Designing a helical minibinder against sulfur carrier protein ThiS

The site on ThiS from Bacteroidota posed a mixed chemical problem: a binder had to cover aliphatic side chains on the target's strands while accommodating the charged groups, amides and exposed backbone around them. All structures and outcomes here were computed, and none was tested experimentally.

Target sequence: MHVIVNQQAMELPDSASVPDLLSALQINSIKGIALAVNDQIVRREHWNDFRFSSNDNILIIKATQGG

Starting binder, 94 residues: MSELEEFIKLFLEELSPPERKIFKYLLDYGNSEKVEKLIARFIKYMRFDLKDYQKFKKKGFNLTPKEYRKIFKKKHKKHVKKFKKLLKKVAKKQ

Here is the predicted structure of the unmutated complex.
Amino acid sequence: MHVIVNQQAMELPDSASVPDLLSALQINSIKGIALAVNDQIVRREHWNDFRFSSNDNILIIKATQGG
Amino acid sequence: MSELEEFIKLFLEELSPPERKIFKYLLDYGNSEKVEKLIARFIKYMRFDLKDYQKFKKKGFNLTPKEYRKIFKKKHKKHVKKFKKLLKKVAKKQ
């Protein structure tokens, strides 16, 4: 299915999970990450149950330590 | 890196190291409505930067996100100041 992640088009498996998204982005840690889908925050406690839909607008925020 | 990701990076660089640490902590361990509002405020400012920047690109200006923020720094400094105040307020309640 087609989605948009941080303004960039991306293909995910149908009914992809948050772990599927992170794997596709080669993100190995959930530390410092916030997720919003269609302008709604997806709380981390719901990441295991959340499933993406076609044409979802996905925003990933990575807060880095230090800097 | 997308333009949105550049604006996220630039905004975070304007926070102090302790402020970035607090924000990361709230993202990792915060689970309240106040933390959600903090994240929503961050997203609002990033979308504002992106939308405004894209208007300049459509007019033919060839600016990077960094150059754009430098030229229009007064507006972005206001957003950073407001975000820092909210960050401190939310952190006190955790």
């Amino acid at each position: 299915m087609h989605v948009i992640v941080n303004q960039q088009a991306m293909e995910l498996p149908d009914s992809a999970s948050v772990p599927d998204l992170l794997s596709a982005l080669q993100i190995n840690s959930i530390k410092g990450i916030a997720l919003a889908v269609n302008d709604q925050i997806v709380r981390r406690e719901h990441w295991n149950d959340f499933r993406f839909s076609s044409n979802d607008n996905i925003l990933i925020i990575k807060a880095t330590q230090g800097g | 890196m997308s333009e949105l990701e550049e604006f996220i990076k630039l905004f975070l660089e304007e926070l102090s190291p302790p402020e970035r640490k607090i924000f990361k902590y709230l993202l990792d361990y915060g689970n309240s409505e106040k933390v959600e509002k903090l994240i929503a405020r961050f997203i609002k400012y990033m979308r504002f930067d992106l939308k405004d920047y894209q208007k300049f690109k459509k007019k033919g200006f060839n600016l990077t996100p960094k150059e754009y923020r430098k030229i229009f720094k007064k507006k972005h400094k206001k957003h950073v100041k407001k975000f820092k105040k909210l960050l401190k307020k939310v952190a006190k309640k955790q």

The starting binder laid Leu4, Leu27, Ile39, Phe42 and Ile43 across the target's Ala34, Ile41, Leu59 and Ile61. Binder Asp28, Glu36 and Arg47 formed salt bridges with target Arg44, Arg43 and Asp39, respectively. Each mutant below carried two binder substitutions and was compared with the parent, the best design up to that point.

The first mutant changed serine 2 to threonine and leucine 4 to isoleucine, and was far superior by the score. Thr2, in the opening loop, kept its hydrogen bond to the backbone of target Asn6 but lost contact with Gln8. Ile4, in helix 1, retained the target's Asn6, Gln7 and Leu59 as neighbours. Elsewhere, binder Leu12 reached target Ala63 while binder Leu50 drew away from target Gln7. The β-branched side chains may have seated helix 1 better, though such modest shifts hardly explained the gain. This mutant became the parent.

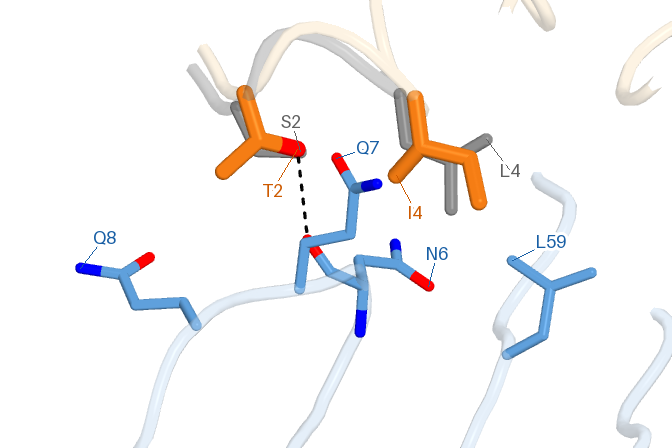
Serine 2 to threonine and leucine 4 to isoleucine near target Asn6, Gln7, Gln8 and Leu59, with old side chains gray, new ones orange and target residues blue. Only one of the repeated predictions is pictured each time, with dashes for its possible hydrogen bonds; the text counts only contacts that most of the models share.

With glutamate 33 to isoleucine and leucine 50 to phenylalanine, both in helix 3, the modelled interface deteriorated. Position 33 only grazed target Arg43 before and after. Phe50 pressed more firmly against target Gln7, but binder Ile4 lost its backbone hydrogen bond to that residue. Extra hydrophobic bulk may have suited these polar margins poorly.

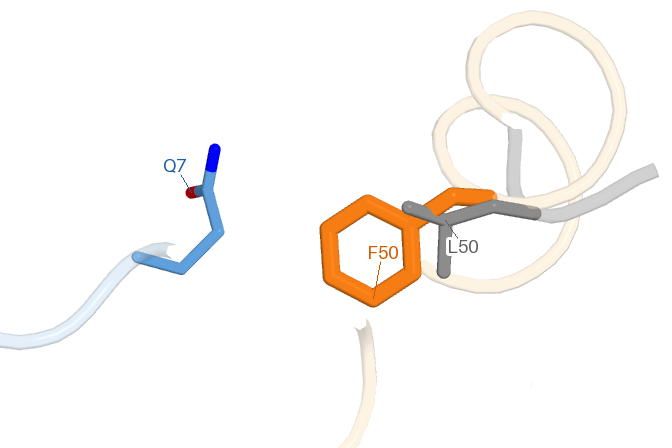
Leucine 50 to phenylalanine beside target Gln7.

Changing lysine 24 to glutamate and alanine 40 to leucine raised computed binding. In helix 2, Lys24 had lain against target Lys31 and Gly32, whereas Glu24 met target Ala63 and Thr64. In helix 3, Leu40 rested on target Ile41, which alanine had scarcely reached. Relief of lysine–lysine repulsion and better hydrophobic burial were both plausible causes. Both substitutions joined the parent.

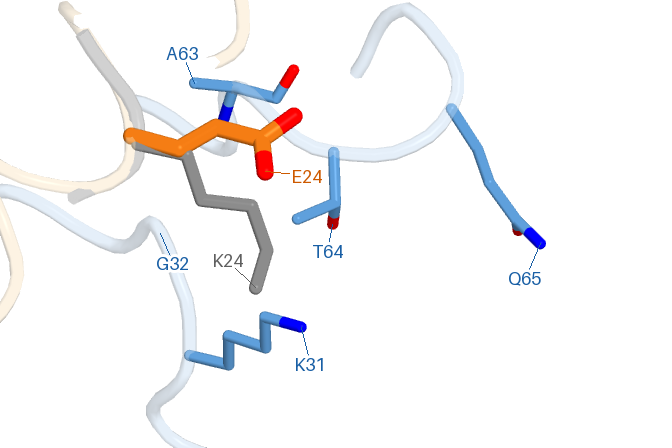
Lysine 24 to glutamate with target Lys31, Gly32, Ala63, Thr64 and Gln65.

Isoleucine 8 to methionine with leucine 50 to valine left the score about level, and the parent stayed. Met8 in helix 1 covered target Ile61 as isoleucine had, suggesting that either hydrophobic shape would serve. Val50 made firmer contact with target Gln7, while binder Leu27 lost its backbone hydrogen bond to target Arg44.

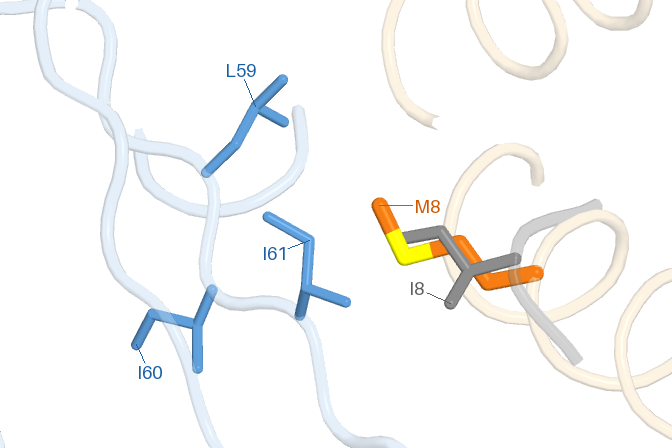
Isoleucine 8 to methionine near target Leu59, Ile60 and Ile61.

Computed binding also held steady for arginine 47 to lysine with leucine 50 to valine. Lys47 in helix 3 preserved the salt bridge to target Asp39, so either cation seemed adequate. This time Val50 merely brushed target Gln7, and binder Ile4 and Ile8 slipped from target Leu59 and Ile61 without evident cost.

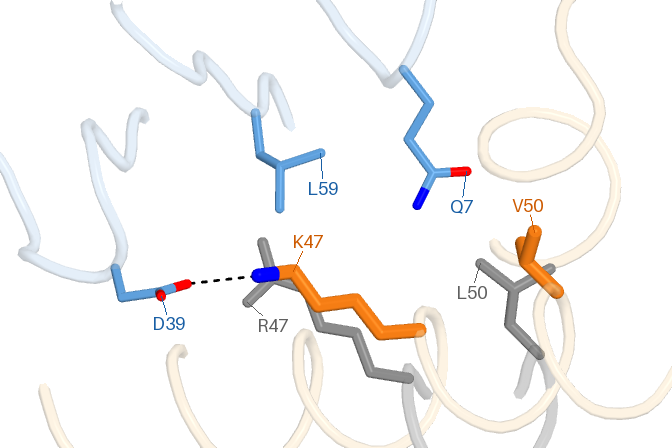
Arginine 47 to lysine and leucine 50 to valine with target Gln7, Asp39 and Leu59.

Asparagine 31 to lysine and glutamine 54 to glutamate made little difference to the score. Loop residue 31 bonded to target Arg43 through its own backbone, which lysine could do equally well. Glu54 in helix 3 went from no steady contact to a faint one with target Gln7.

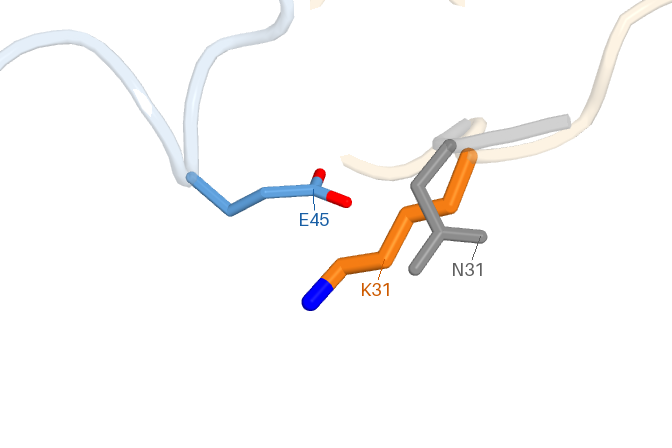
Asparagine 31 to lysine with target Glu45.

The mutant carrying leucine 27 to isoleucine and isoleucine 39 to leucine scored much like the parent. Ile27 in helix 2 added target Ile33 to its contacts with Gly32 and Ala34, but gave up the backbone hydrogen bond to Arg44. Leu39 in helix 3 still covered target Ala34 and Ile41. This patch apparently accepted either isomer.

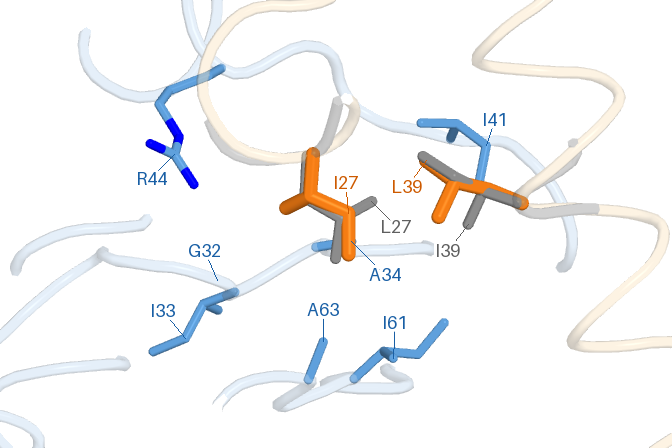
Leucine 27 to isoleucine and isoleucine 39 to leucine around target Gly32, Ile33, Ala34, Ile41 and Arg44.

After isoleucine 22 to leucine and glutamate 36 to aspartate, the modelled interface was essentially as good as before. Position 22 in helix 2 had no lasting target contact in either form. Asp36, although shorter, still touched target Ile41 and paired with Arg43, suggesting that charge mattered more than reach.

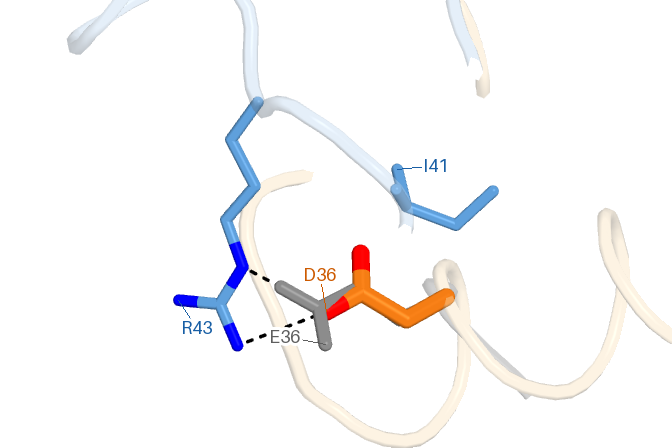
Glutamate 36 to aspartate beside target Ile41 and Arg43.

Pairing leucine 27 to isoleucine with methionine 46 to asparagine left computed binding about the same. Ile27 repeated its earlier trade, gaining target Ile33 and losing the bond to Arg44. Met46 in helix 3 had only skimmed target Leu59, so little was probably sacrificed when Asn46 lost touch.

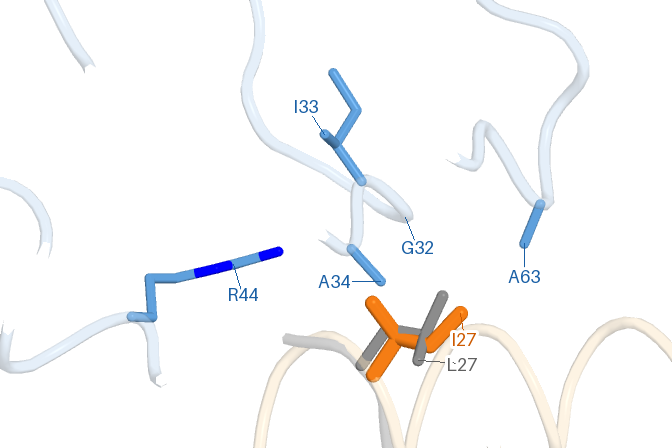
Leucine 27 to isoleucine with target Gly32, Ile33, Ala34, Arg44 and Ala63.

Leucine 12 to histidine with arginine 20 to histidine was inferior by the score. His12 in helix 1 kept contact with target Ala63 and added a hydrogen bond to the Lys62 backbone. His20 in helix 2 touched target Ala63 and Gln65 but lacked arginine's bond to the Ala63 backbone. Binder Glu24 also left target Ala63 and Thr64, suggesting a looser hold on the target's tail.

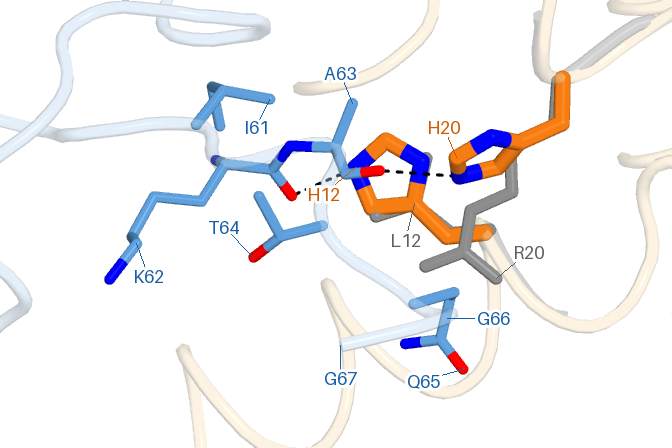
Leucine 12 and arginine 20, each changed to histidine, along the target's tail from Ile61 to Gly67.

Computed binding went down for lysine 9 to alanine with leucine 12 to histidine. Ala9 in helix 1 lost lysine's contact with target Gly66, while His12 bonded to the backbone of target Ala63. Both His12 mutants had gained a hydrogen bond yet scored lower, hinting that leucine better suited the Ala63 methyl group, although neither isolated that substitution.

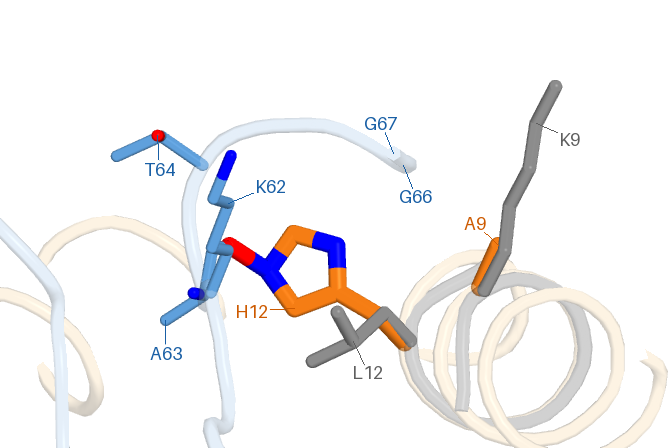
Lysine 9 to alanine and leucine 12 to histidine near target Lys62, Ala63, Thr64, Gly66 and Gly67.

The modelled interface deteriorated sharply with aspartate 28 to valine and leucine 50 to serine. Asp28 in helix 2 had paired with target Arg44 and hydrogen-bonded to the backbone of target Gly32. Val28 could do neither and simply leaned on target Lys31 and Arg44. Ser50 gained a hydrogen bond to target Gln7, so the lost polar anchor seemed the likelier cause.

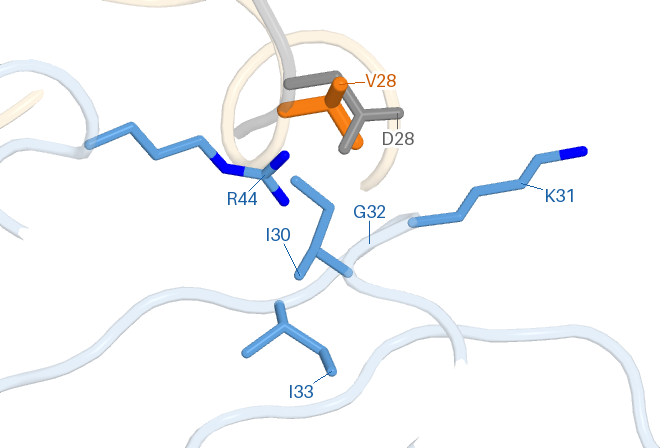
Aspartate 28 to valine among target Ile30, Lys31, Gly32, Ile33 and Arg44.

Aspartate 28 to serine with asparagine 31 to glutamine was roughly equal to the parent by the score. Ser28 lost the salt bridge but kept the bond to target Gly32. Gln31 exchanged the bond to target Arg43 for hydrogen bonds to the backbone of target Ile33 and Arg44. The salt bridge thus appeared dispensable here, though Gln31 may have compensated.

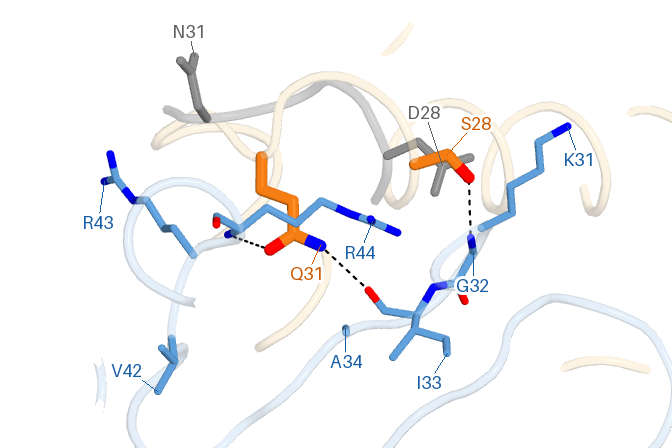
Aspartate 28 to serine and asparagine 31 to glutamine near target Lys31, Gly32, Ile33, Arg43 and Arg44.

For aspartate 28 to methionine and leucine 40 to glutamine, computed binding fell steeply. Met28 bonded to target Arg44 through its own backbone but lost both the salt bridge and the Gly32 bond. Gln40 bonded to the backbone of target Asp39, yet set a polar amide against target Ile41. Either mismatch could have contributed.

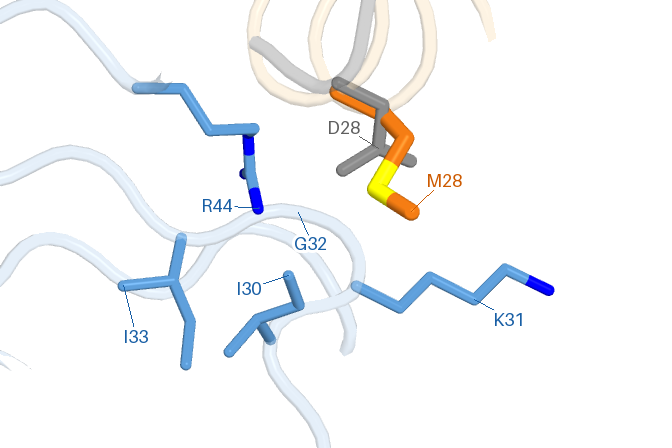
Aspartate 28 to methionine with target Ile30, Lys31, Gly32, Ile33 and Arg44.

Phenylalanine 23 to tyrosine with aspartate 28 to arginine proved far inferior by the score. Tyr23 in helix 2 only grazed target Ala63, where phenylalanine had sat firmly. Arg28 lost the salt bridge and the Gly32 bond, and brought positive charge beside target Lys31 and Arg44, probably causing repulsion. Binder Ile8 and Leu12 also left target Ile61 and Ala63.

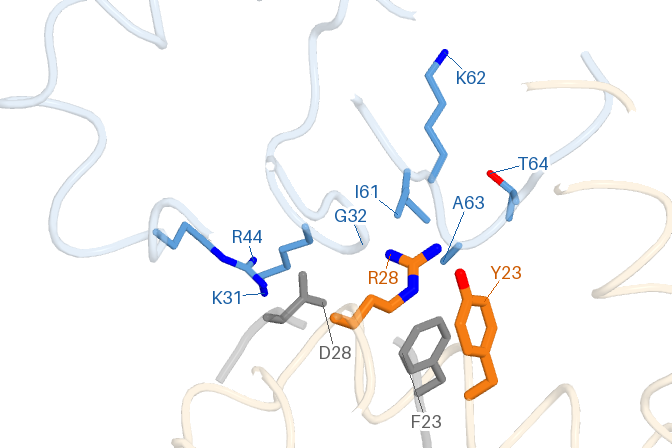
Phenylalanine 23 to tyrosine and aspartate 28 to arginine with target Lys31, Gly32, Arg44 and Ile61 through Thr64.

With glutamate 3 to asparagine and glutamate 5 to tyrosine, both in helix 1, computed binding dropped markedly. Asn3 gained a hydrogen bond to target Gln8, and Tyr5 still bonded to target Asn6, but binder Thr2 lost its bond to the Asn6 backbone. That loss or the removal of negative charge may have mattered, though the contacts did not explain so large a decline.

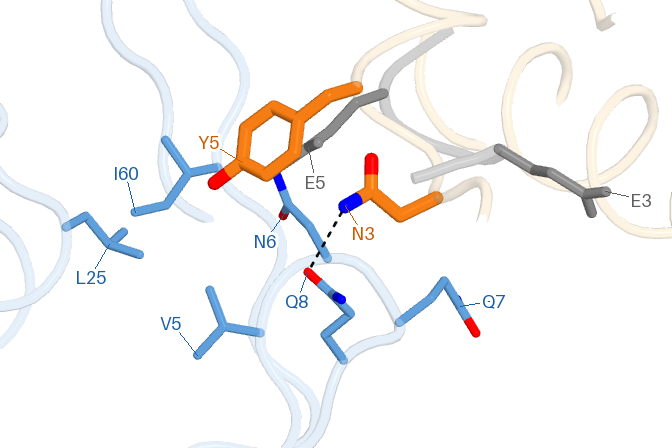
Glutamate 3 to asparagine and glutamate 5 to tyrosine near target Val5, Asn6, Gln7 and Gln8.

The best design overall was the third mutant, carrying Thr2, Ile4, Glu24 and Leu40. It was far superior to the start by the score, and its interface was predicted with confidence.

Final binder: MTEIEEFIKLFLEELSPPERKIFEYLLDYGNSEKVEKLILRFIKYMRFDLKDYQKFKKKGFNLTPKEYRKIFKKKHKKHVKKFKKLLKKVAKKQ

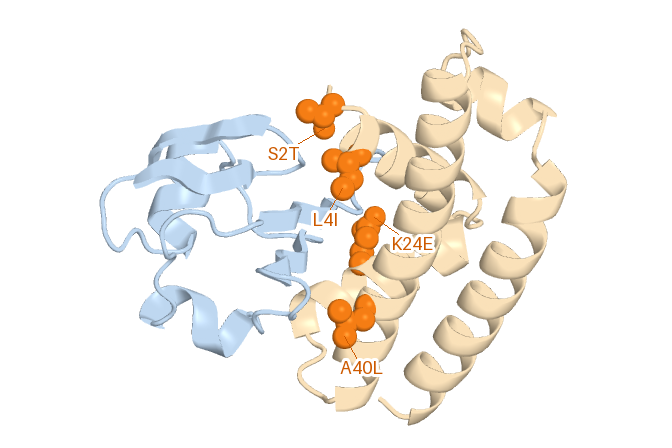
The final complex, with the target pale blue, the binder pale orange and side chains differing from the start as orange spheres.

The predictions favored hydrophobic side chains at binder positions 4, 8, 27, 39, 40, 42 and 43, covering target Ala34, Ile41, Leu59 and Ile61, with binder Leu12 and Phe23 against target Ala63. Around that core they favored Thr2 and Glu5 at target Asn6, Glu24 by the target's tail, an acid at 36 facing target Arg43 and a base at 47 facing target Asp39. Position 28 appeared to need a small polar side chain that bonded to target Gly32, since every mutant lacking that bond scored far lower. Although no substitution was tested alone, the predictions argued against hydrophobic or positive residues at 28, histidine at 12, aromatic bulk at 50, and giving up established packing or backbone bonds for a new hydrogen bond at the rim.